Side-chain changes in a minibinder against MobA

The target was molybdopterin-guanine dinucleotide biosynthesis protein MobA from Myxococcota.

Target sequence: MLAGIFVGGKGERLGGVPKGLLRTASGETLVDRWRAIFDELGVAHVLVGEHPAYASLGIETIADHDAEGASSQLGPLGGLVALLEHANRRGALALAVACDMPFVPASLVRRLLTAPDAPIVAPRRADRWETFFARHDASAVLPVARAHVAARTRALQALFDAAGAQALPLEPGEERALDDWDRQDDVATR

Starting binder sequence: QVPPLTGPFDTYEDYERARDAALRAAGLDPDSSSREAKALRRRLKYDYDDWGDASWRRYKAQQ

In silico complex, binder last:
């Protein structure tokens, strides 16, 4: 299993700080919170997305586009392809998580990791896949992801449907656990 | 009251620009975490997803 923590591109900044370095109320950065969960679970992890400010963390980083300079205009699909290629070279499943999900507990991550085999496993909320809380079988998903790159269809919902994604059931109260860090104005600027 | 986003989006960046323009047209900061900005941003993302599905279907029909 290889987890990719998606830190976004150069435009993913709040208050002059790269989003993954924003701190929760507990004082952890968003990236370090994910690292602590993956260390607890024994899951190897990398950053997906490059920024100089992350270099001092000592964590392996992969570019959020293809190594041969594939369009940086793919958005999240470019980073996903890069993660899946990296995981596939290791013969590993991939876990894709957005850095700005500070409410996800280790227990929910464990349920995602141990879910039955499928090309993709992810929760669904309001008939939409949670595309940045998902487990991928890299060898199964790569051909479909590459077809979507060729088709210029960058929306990940279509990719998940085409790959045959299966829903991870959510327990009561877990839907809020998947909320993103859009509360930065409430936390950092108060 | 904000019209749906309709493509084409030749790049993901084209979508991001259209999303942010729609937020500004509604009087919202594109980077805001307010309840109103979150709700509109979510709806605009659904518009993008729907365009992406249609774009995928068009691509497959040409193969």
């Amino acid at each position: 299993m290889l987890a990719g923590i998606f830190v976004g591109g150069k435009g993913e900044r709040l208050g002059g700080v790269p989003k993954g370095l924003l701190r929760t109320a507990s004082g952890e950065t968003l990236v370090d919170r994910w690292r602590a969960i993956f260390d607890e679970l024994g899951v190897a992890h990398v950053l997906v997305g490059e920024h100089p400010a992350y270099a001092s963390l000592g964590i392996e980083t992969i570019a959020d586009h293809d190594a041969e300079g594939a369009s940086s205009q793919l958005g999240p699909l470019g980073g996903l392809v890069a993660l899946l290629e990296h995981a596939n070279r290791r013969g590993a499943l991939a876990l894709a998580v957005a850095c700005d999900m500070p409410f996800v507990p280790a227990s929910l991550v464990r349920r995602l990791l141990t879910a039955p085999d499928a090309p993709i496993v992810a929760p669904r909320r309001a008939d939409r896949w949670e595309t940045f809380f998902a487990r991928h079988d890299a060898s199964a998903v790569l051909p479909v992801a590459r077809a979507h790159v060729a088709a210029r269809t960058r929306a990940l919902q279509a990719l998940f449907d085409a790959a045959g994604a299966q829903a991870l059931p959510l327990e009561p109260g877990e839907e809020r656990a998947l909320d993103d860090w859009d509360r930065q104005d409430d936390v950092a600027t108060r | 009251q904000v019209p749906p986003l309709t493509g084409p989006f030749d790049t993901y960046e084209d979508y991001e620009r259209a999303r942010d323009a729609a937020l500004r047209a509604a009087g919202l900061d594109p980077d805001s975490s307010s309840r109103e900005a979150k709700a509109l941003r979510r709806r605009l993302k659904y518009d993008y997803d729907d365009w992406g599905d249609a774009s995928w279907r068009r691509y497959k029909a040409q193969q």

All structures and binding effects here were computed predictions, and experiments might show otherwise.

Mutant 1. The change W56->A cut back a tryptophan in the binder's second helix that lay against target A147, H148, A151 and T153. It was predicted to impair binding severely, and the starting design remained the parent, the best design so far. The mutant could not be placed reliably on the target. A methyl group probably left bare much of the surface that the broad indole had covered.

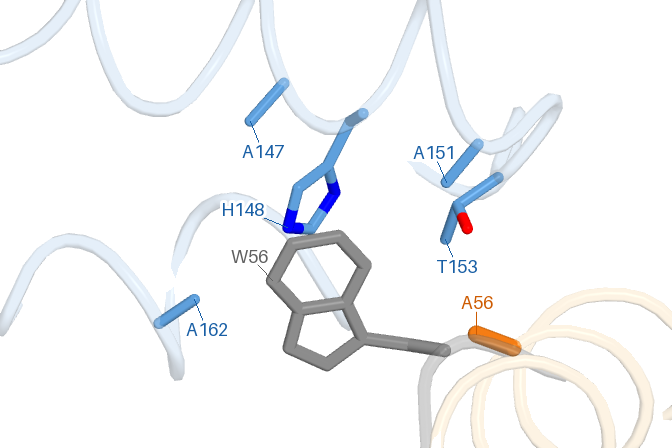
W56->A beside target A147, H148, A151 and T153, with the old side chain gray, the new one orange and target residues blue. The close-ups each come from a single predicted structure, whose polar contacts are dashed; some don't hold up in repeat predictions, and the text doesn't count them.

Mutant 2. One turn along the same helix, Y59->K replaced a tyrosine resting on target A151. This was predicted to diminish binding and was dropped. No dependable bound structure emerged, but a flexible, charged lysine was plausibly a poorer cover for the nonpolar alanine than an aromatic ring.

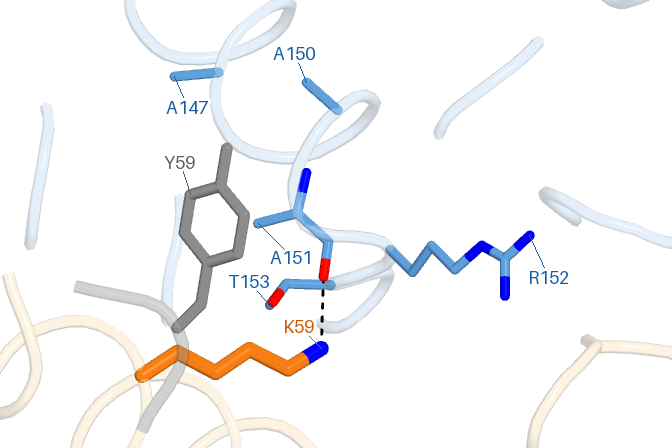
Y59->K near target A147, A150 and A151.

Mutant 3. In the loop before the binder's first helix, F9->L altered a residue that only grazed target R154. Leucine was predicted to impair binding greatly, so phenylalanine stayed. The mutant's placement was uncertain, and so faint a contact did not explain the loss. The ring may have supported the binder's own loop.

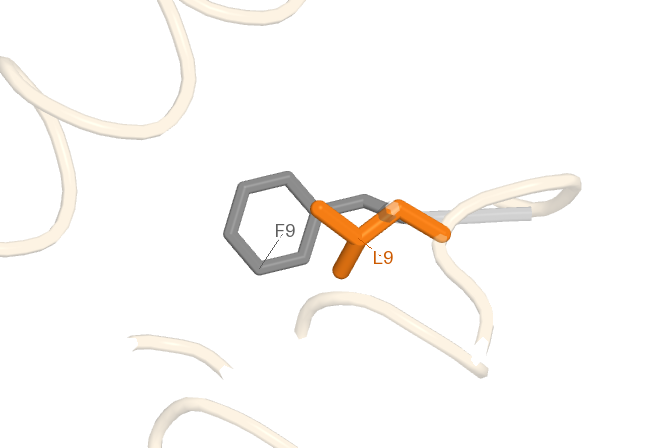
F9->L, with no target residue close enough to be drawn.

Mutant 4. The change S55->H enlarged a second-helix serine that just reached target A151, R152 and T153. It was predicted to improve binding, and this mutant became the parent. Histidine formed a hydrogen bond to the backbone of target A151 and leaned on T153, while binder E16 gained a salt bridge with target K10. The polar ring probably spanned a gap that serine was too short to fill.

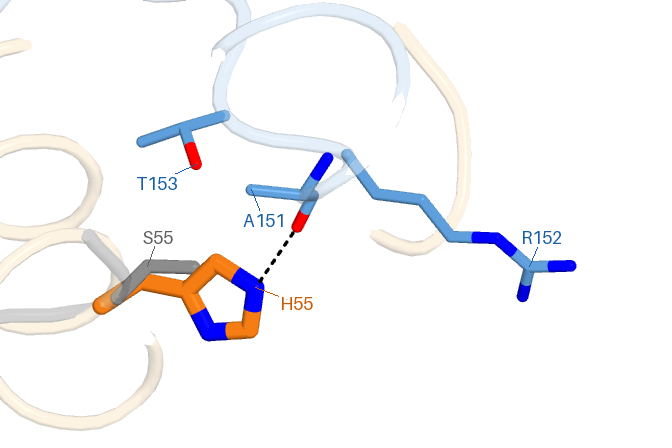
S55->H beside target A151, R152 and T153.

Mutant 5. In the first helix, Y12->L replaced a tyrosine that lay over target L74, G75 and P76 and shared backbone hydrogen bonds with S72 and Q73. The change was predicted to diminish binding sharply and was discarded. No trustworthy complex was obtained. Leucine retained the same backbone groups, which suggested that the tyrosine side chain helped seat them against this target loop.

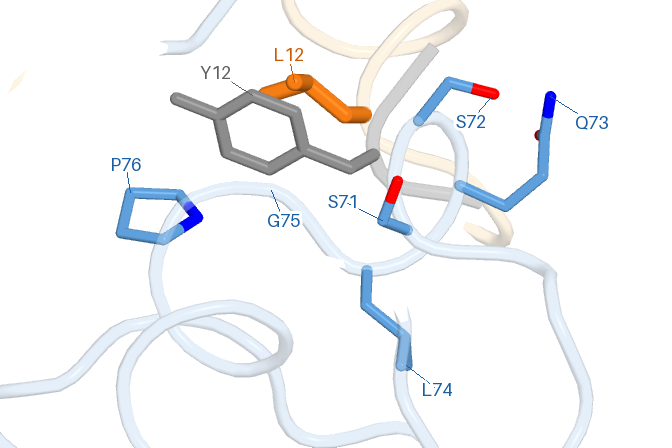
Y12->L against the target loop from S71 to P76.

Mutant 6. The change R42->K exchanged one positive residue for another in the second helix, where arginine brushed target D180. Predicted binding was essentially unchanged, and the parent was kept. Lysine found no lasting partner on the target, so the arginine's marginal contact had probably contributed little.

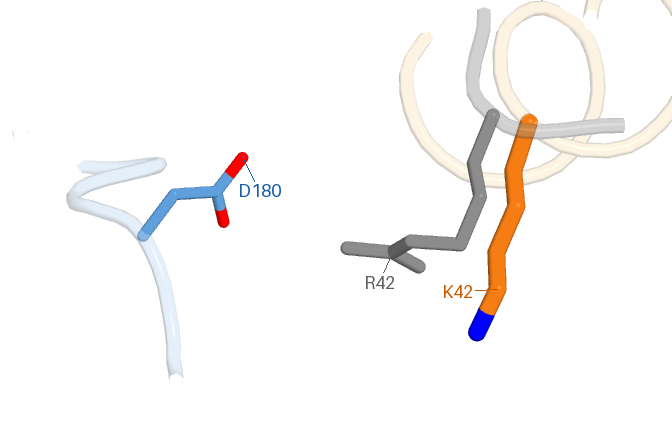
R42->K near target D180.

Mutant 7. The change E16->R reversed the charge of a first-helix residue that formed a salt bridge with target K10. It was predicted to leave binding about the same and was not adopted. Arginine made no persistent contact. Binder K38 gained a salt bridge with target D182 but lost a hydrogen bond to the W181 backbone, and binder W56 lost contact with target A158. Either the original bridge mattered little or these shifts offset one another.

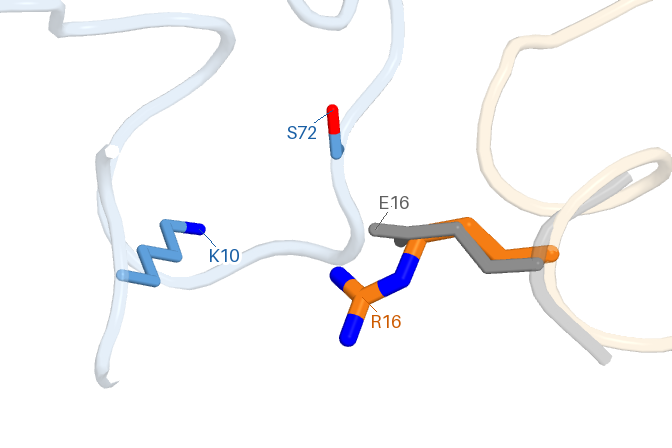
E16->R near target K10 and S72.

Mutant 8. In the second helix, D50->S removed a carboxylate that formed a salt bridge with target R128. This was predicted to impair binding, and aspartate was retained. Serine did not engage the target steadily. Elsewhere, binder D53 gained a hydrogen bond to the backbone of target A158, and binder Y48 lost its packing against target R154. Losing the charge pair with target R128 was the likeliest cost.

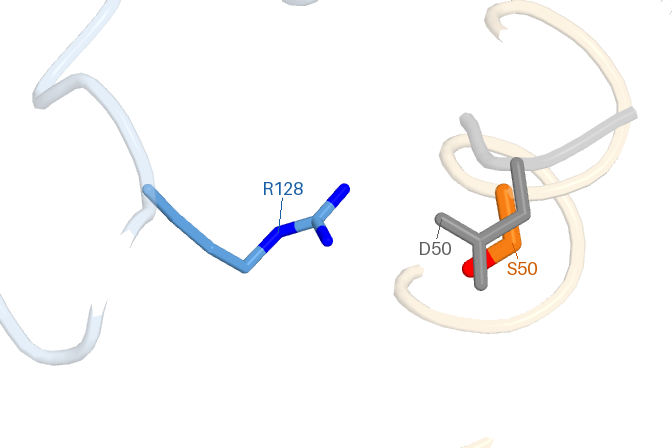
D50->S beside target R128.

Mutant 9. The change D49->S shortened the neighboring aspartate, which also paired with target R128 and lay against Q157. Here serine was predicted to diminish binding drastically, leaving the parent in place. The bound arrangement could not be established. Serine lacked both the charge and the reach of aspartate, and either might have mattered.

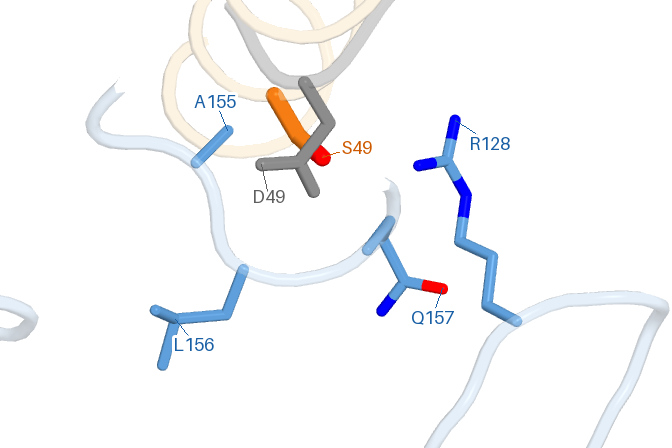
D49->S among target R128, A155, L156 and Q157.

Mutant 10. Just before the first helix, T11->N replaced a loop threonine that touched target Q73. Predicted to boost binding, it joined H55 in a new parent. Asparagine kept the Q73 contact and added a hydrogen bond to target R152, probably because its amide reached farther than the hydroxyl had. Other shifts may have contributed: binder E13 traded a backbone hydrogen bond with target S72 for packing against Q73, binder K38 gained a salt bridge with target D182, and binder E16 lost its bridge with target K10.

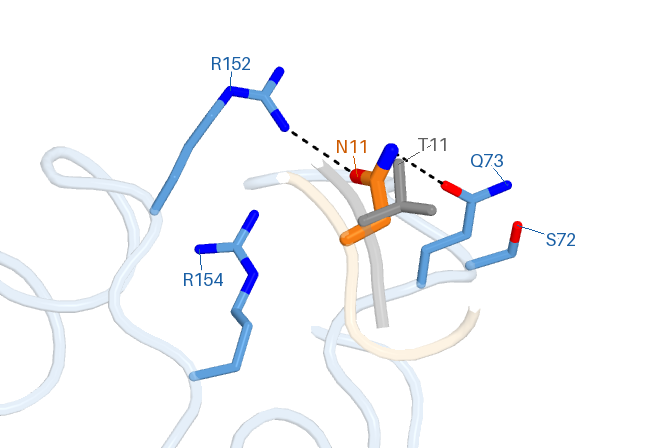
T11->N among target S72, Q73, R152 and R154.

Mutant 11. The change G52->L added a bulky side chain where the second helix lightly touched target T153, A155 and A158. It was predicted to impair binding severely and was set aside. No reliable binding mode was found. Glycine probably let the helix approach the target more closely than leucine could allow.

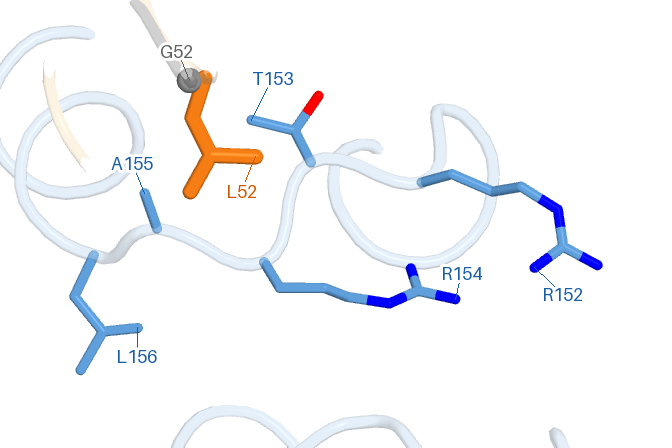
G52->L laid onto the parent's pose, near target T153, R154 and A155.

Mutant 12. The change D49->Q put a longer, neutral amide in place of the second-helix aspartate, which in the current parent rested against target Q157 without a steady salt bridge. Glutamine was predicted to diminish binding greatly, so D49 stayed. The complex was again poorly defined. Together with the serine result, this suggested a need for aspartate's particular size, its negative charge near target R128, or both.

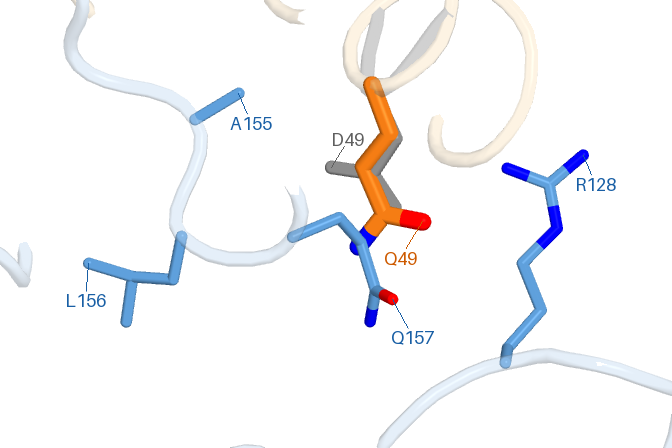
D49->Q laid onto the parent's pose, near target R128 and Q157.

Mutant 13. The change D53->R reversed the charge of a second-helix residue that touched target A158 and sat near the negative D161. It was predicted to improve binding and was carried forward with N11 and H55. Arginine formed a salt bridge with target D161, hydrogen-bonded to Q157 and the D127 backbone, and lay along Q157 and A158. These gains apparently outweighed its nearness to the positive target residues R124 and R128, and the loss of binder K38's salt bridges with target D180 and D182.

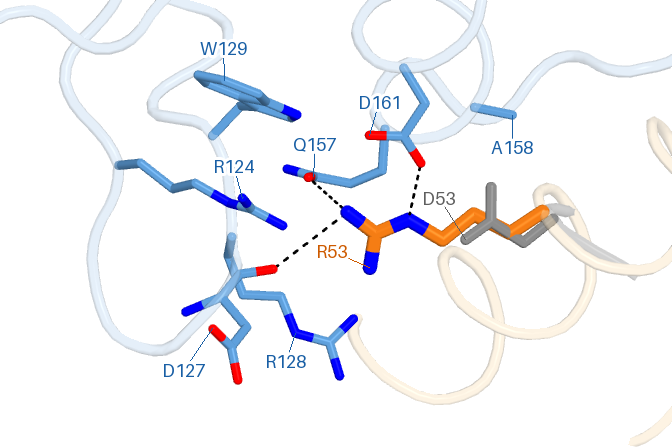
D53->R among target R124, D127, R128, Q157, A158 and D161.

Mutant 14. The change G52->P placed proline at the second-helix glycine that skimmed target T153, A155 and A158. This was predicted to impair binding heavily, and glycine was kept. The mutant had no well-supported position on the target. Like leucine, proline probably crowded a tight approach, and it may also have distorted the helix.

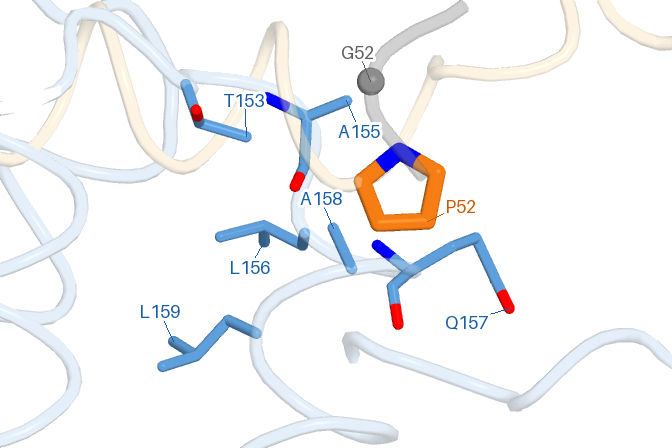
G52->P laid onto the parent's pose, near target T153, A155 and A158.

Mutant 15. The change Y46->F removed the hydroxyl from a second-helix tyrosine that lay against target R128 and hydrogen-bonded to it through the binder backbone. No appreciable effect on binding was predicted, and the parent stood. Phenylalanine preserved both contacts, while binder K38 regained a salt bridge with target D182. The hydroxyl therefore seemed dispensable.

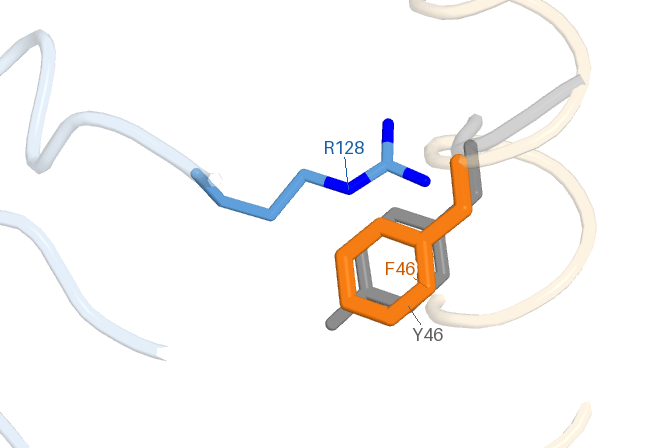
Y46->F beside target R128.

Mutant 16. The change H55->V replaced the second-helix histidine that touched target T153 and hydrogen-bonded to the A151 backbone. Valine was predicted to diminish binding and was not kept. It still met target T153, but its side chain could not form the hydrogen bond. Binder N11 also lost its bond to target R152, although the backbone of binder D10 gained one to target R154. Serine and valine together suggested that this position needed both reach and polarity.

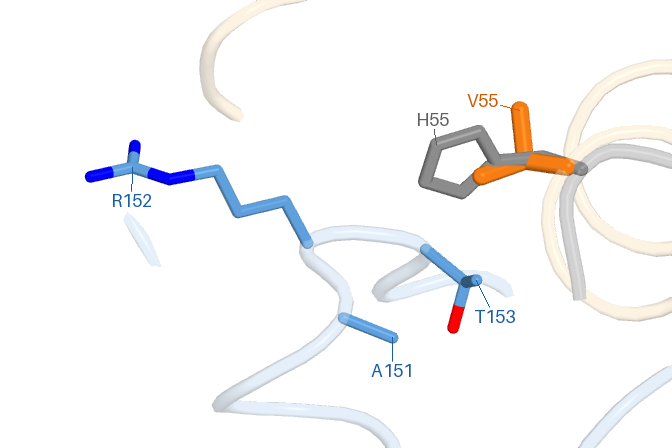
H55->V beside target A151, R152 and T153.

The best design overall was mutant 13, whose combined changes, T11->N/D53->R/S55->H, were predicted to boost binding greatly over the starting design.

Final binder sequence: QVPPLTGPFDNYEDYERARDAALRAAGLDPDSSSREAKALRRRLKYDYDDWGRAHWRRYKAQQ

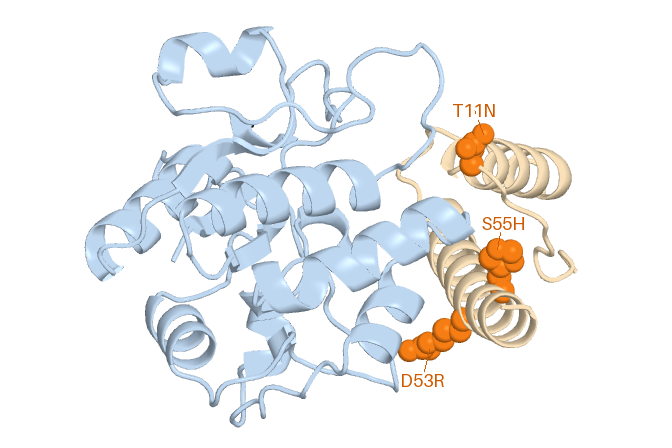
The final complex, with the target pale blue, the binder pale orange and the side chains of T11->N/D53->R/S55->H as orange spheres.

The predictions favored a binder with aromatic side chains on two target patches: Y12 on the loop around L74, G75 and P76, and W56 and Y59 on the helical surface around A151. They also favored polar residues long enough to reach a partner, with N11 bonding to target R152, H55 to the backbone of target A151, and R53 pairing with target D161. Aspartate was preferred at binder positions 49 and 50, beside target Q157 and R128, as was glycine at 52. Binder F9 mattered despite having little direct contact.

The changes to avoid, by the same predictions, were trading those aromatic rings for nonaromatic side chains, neutralizing either aspartate, removing the hydrogen-bonding group at position 55, and putting bulk or proline at 52. Binder positions 16, 42 and 46 each tolerated the one substitution tried, with no predicted gain.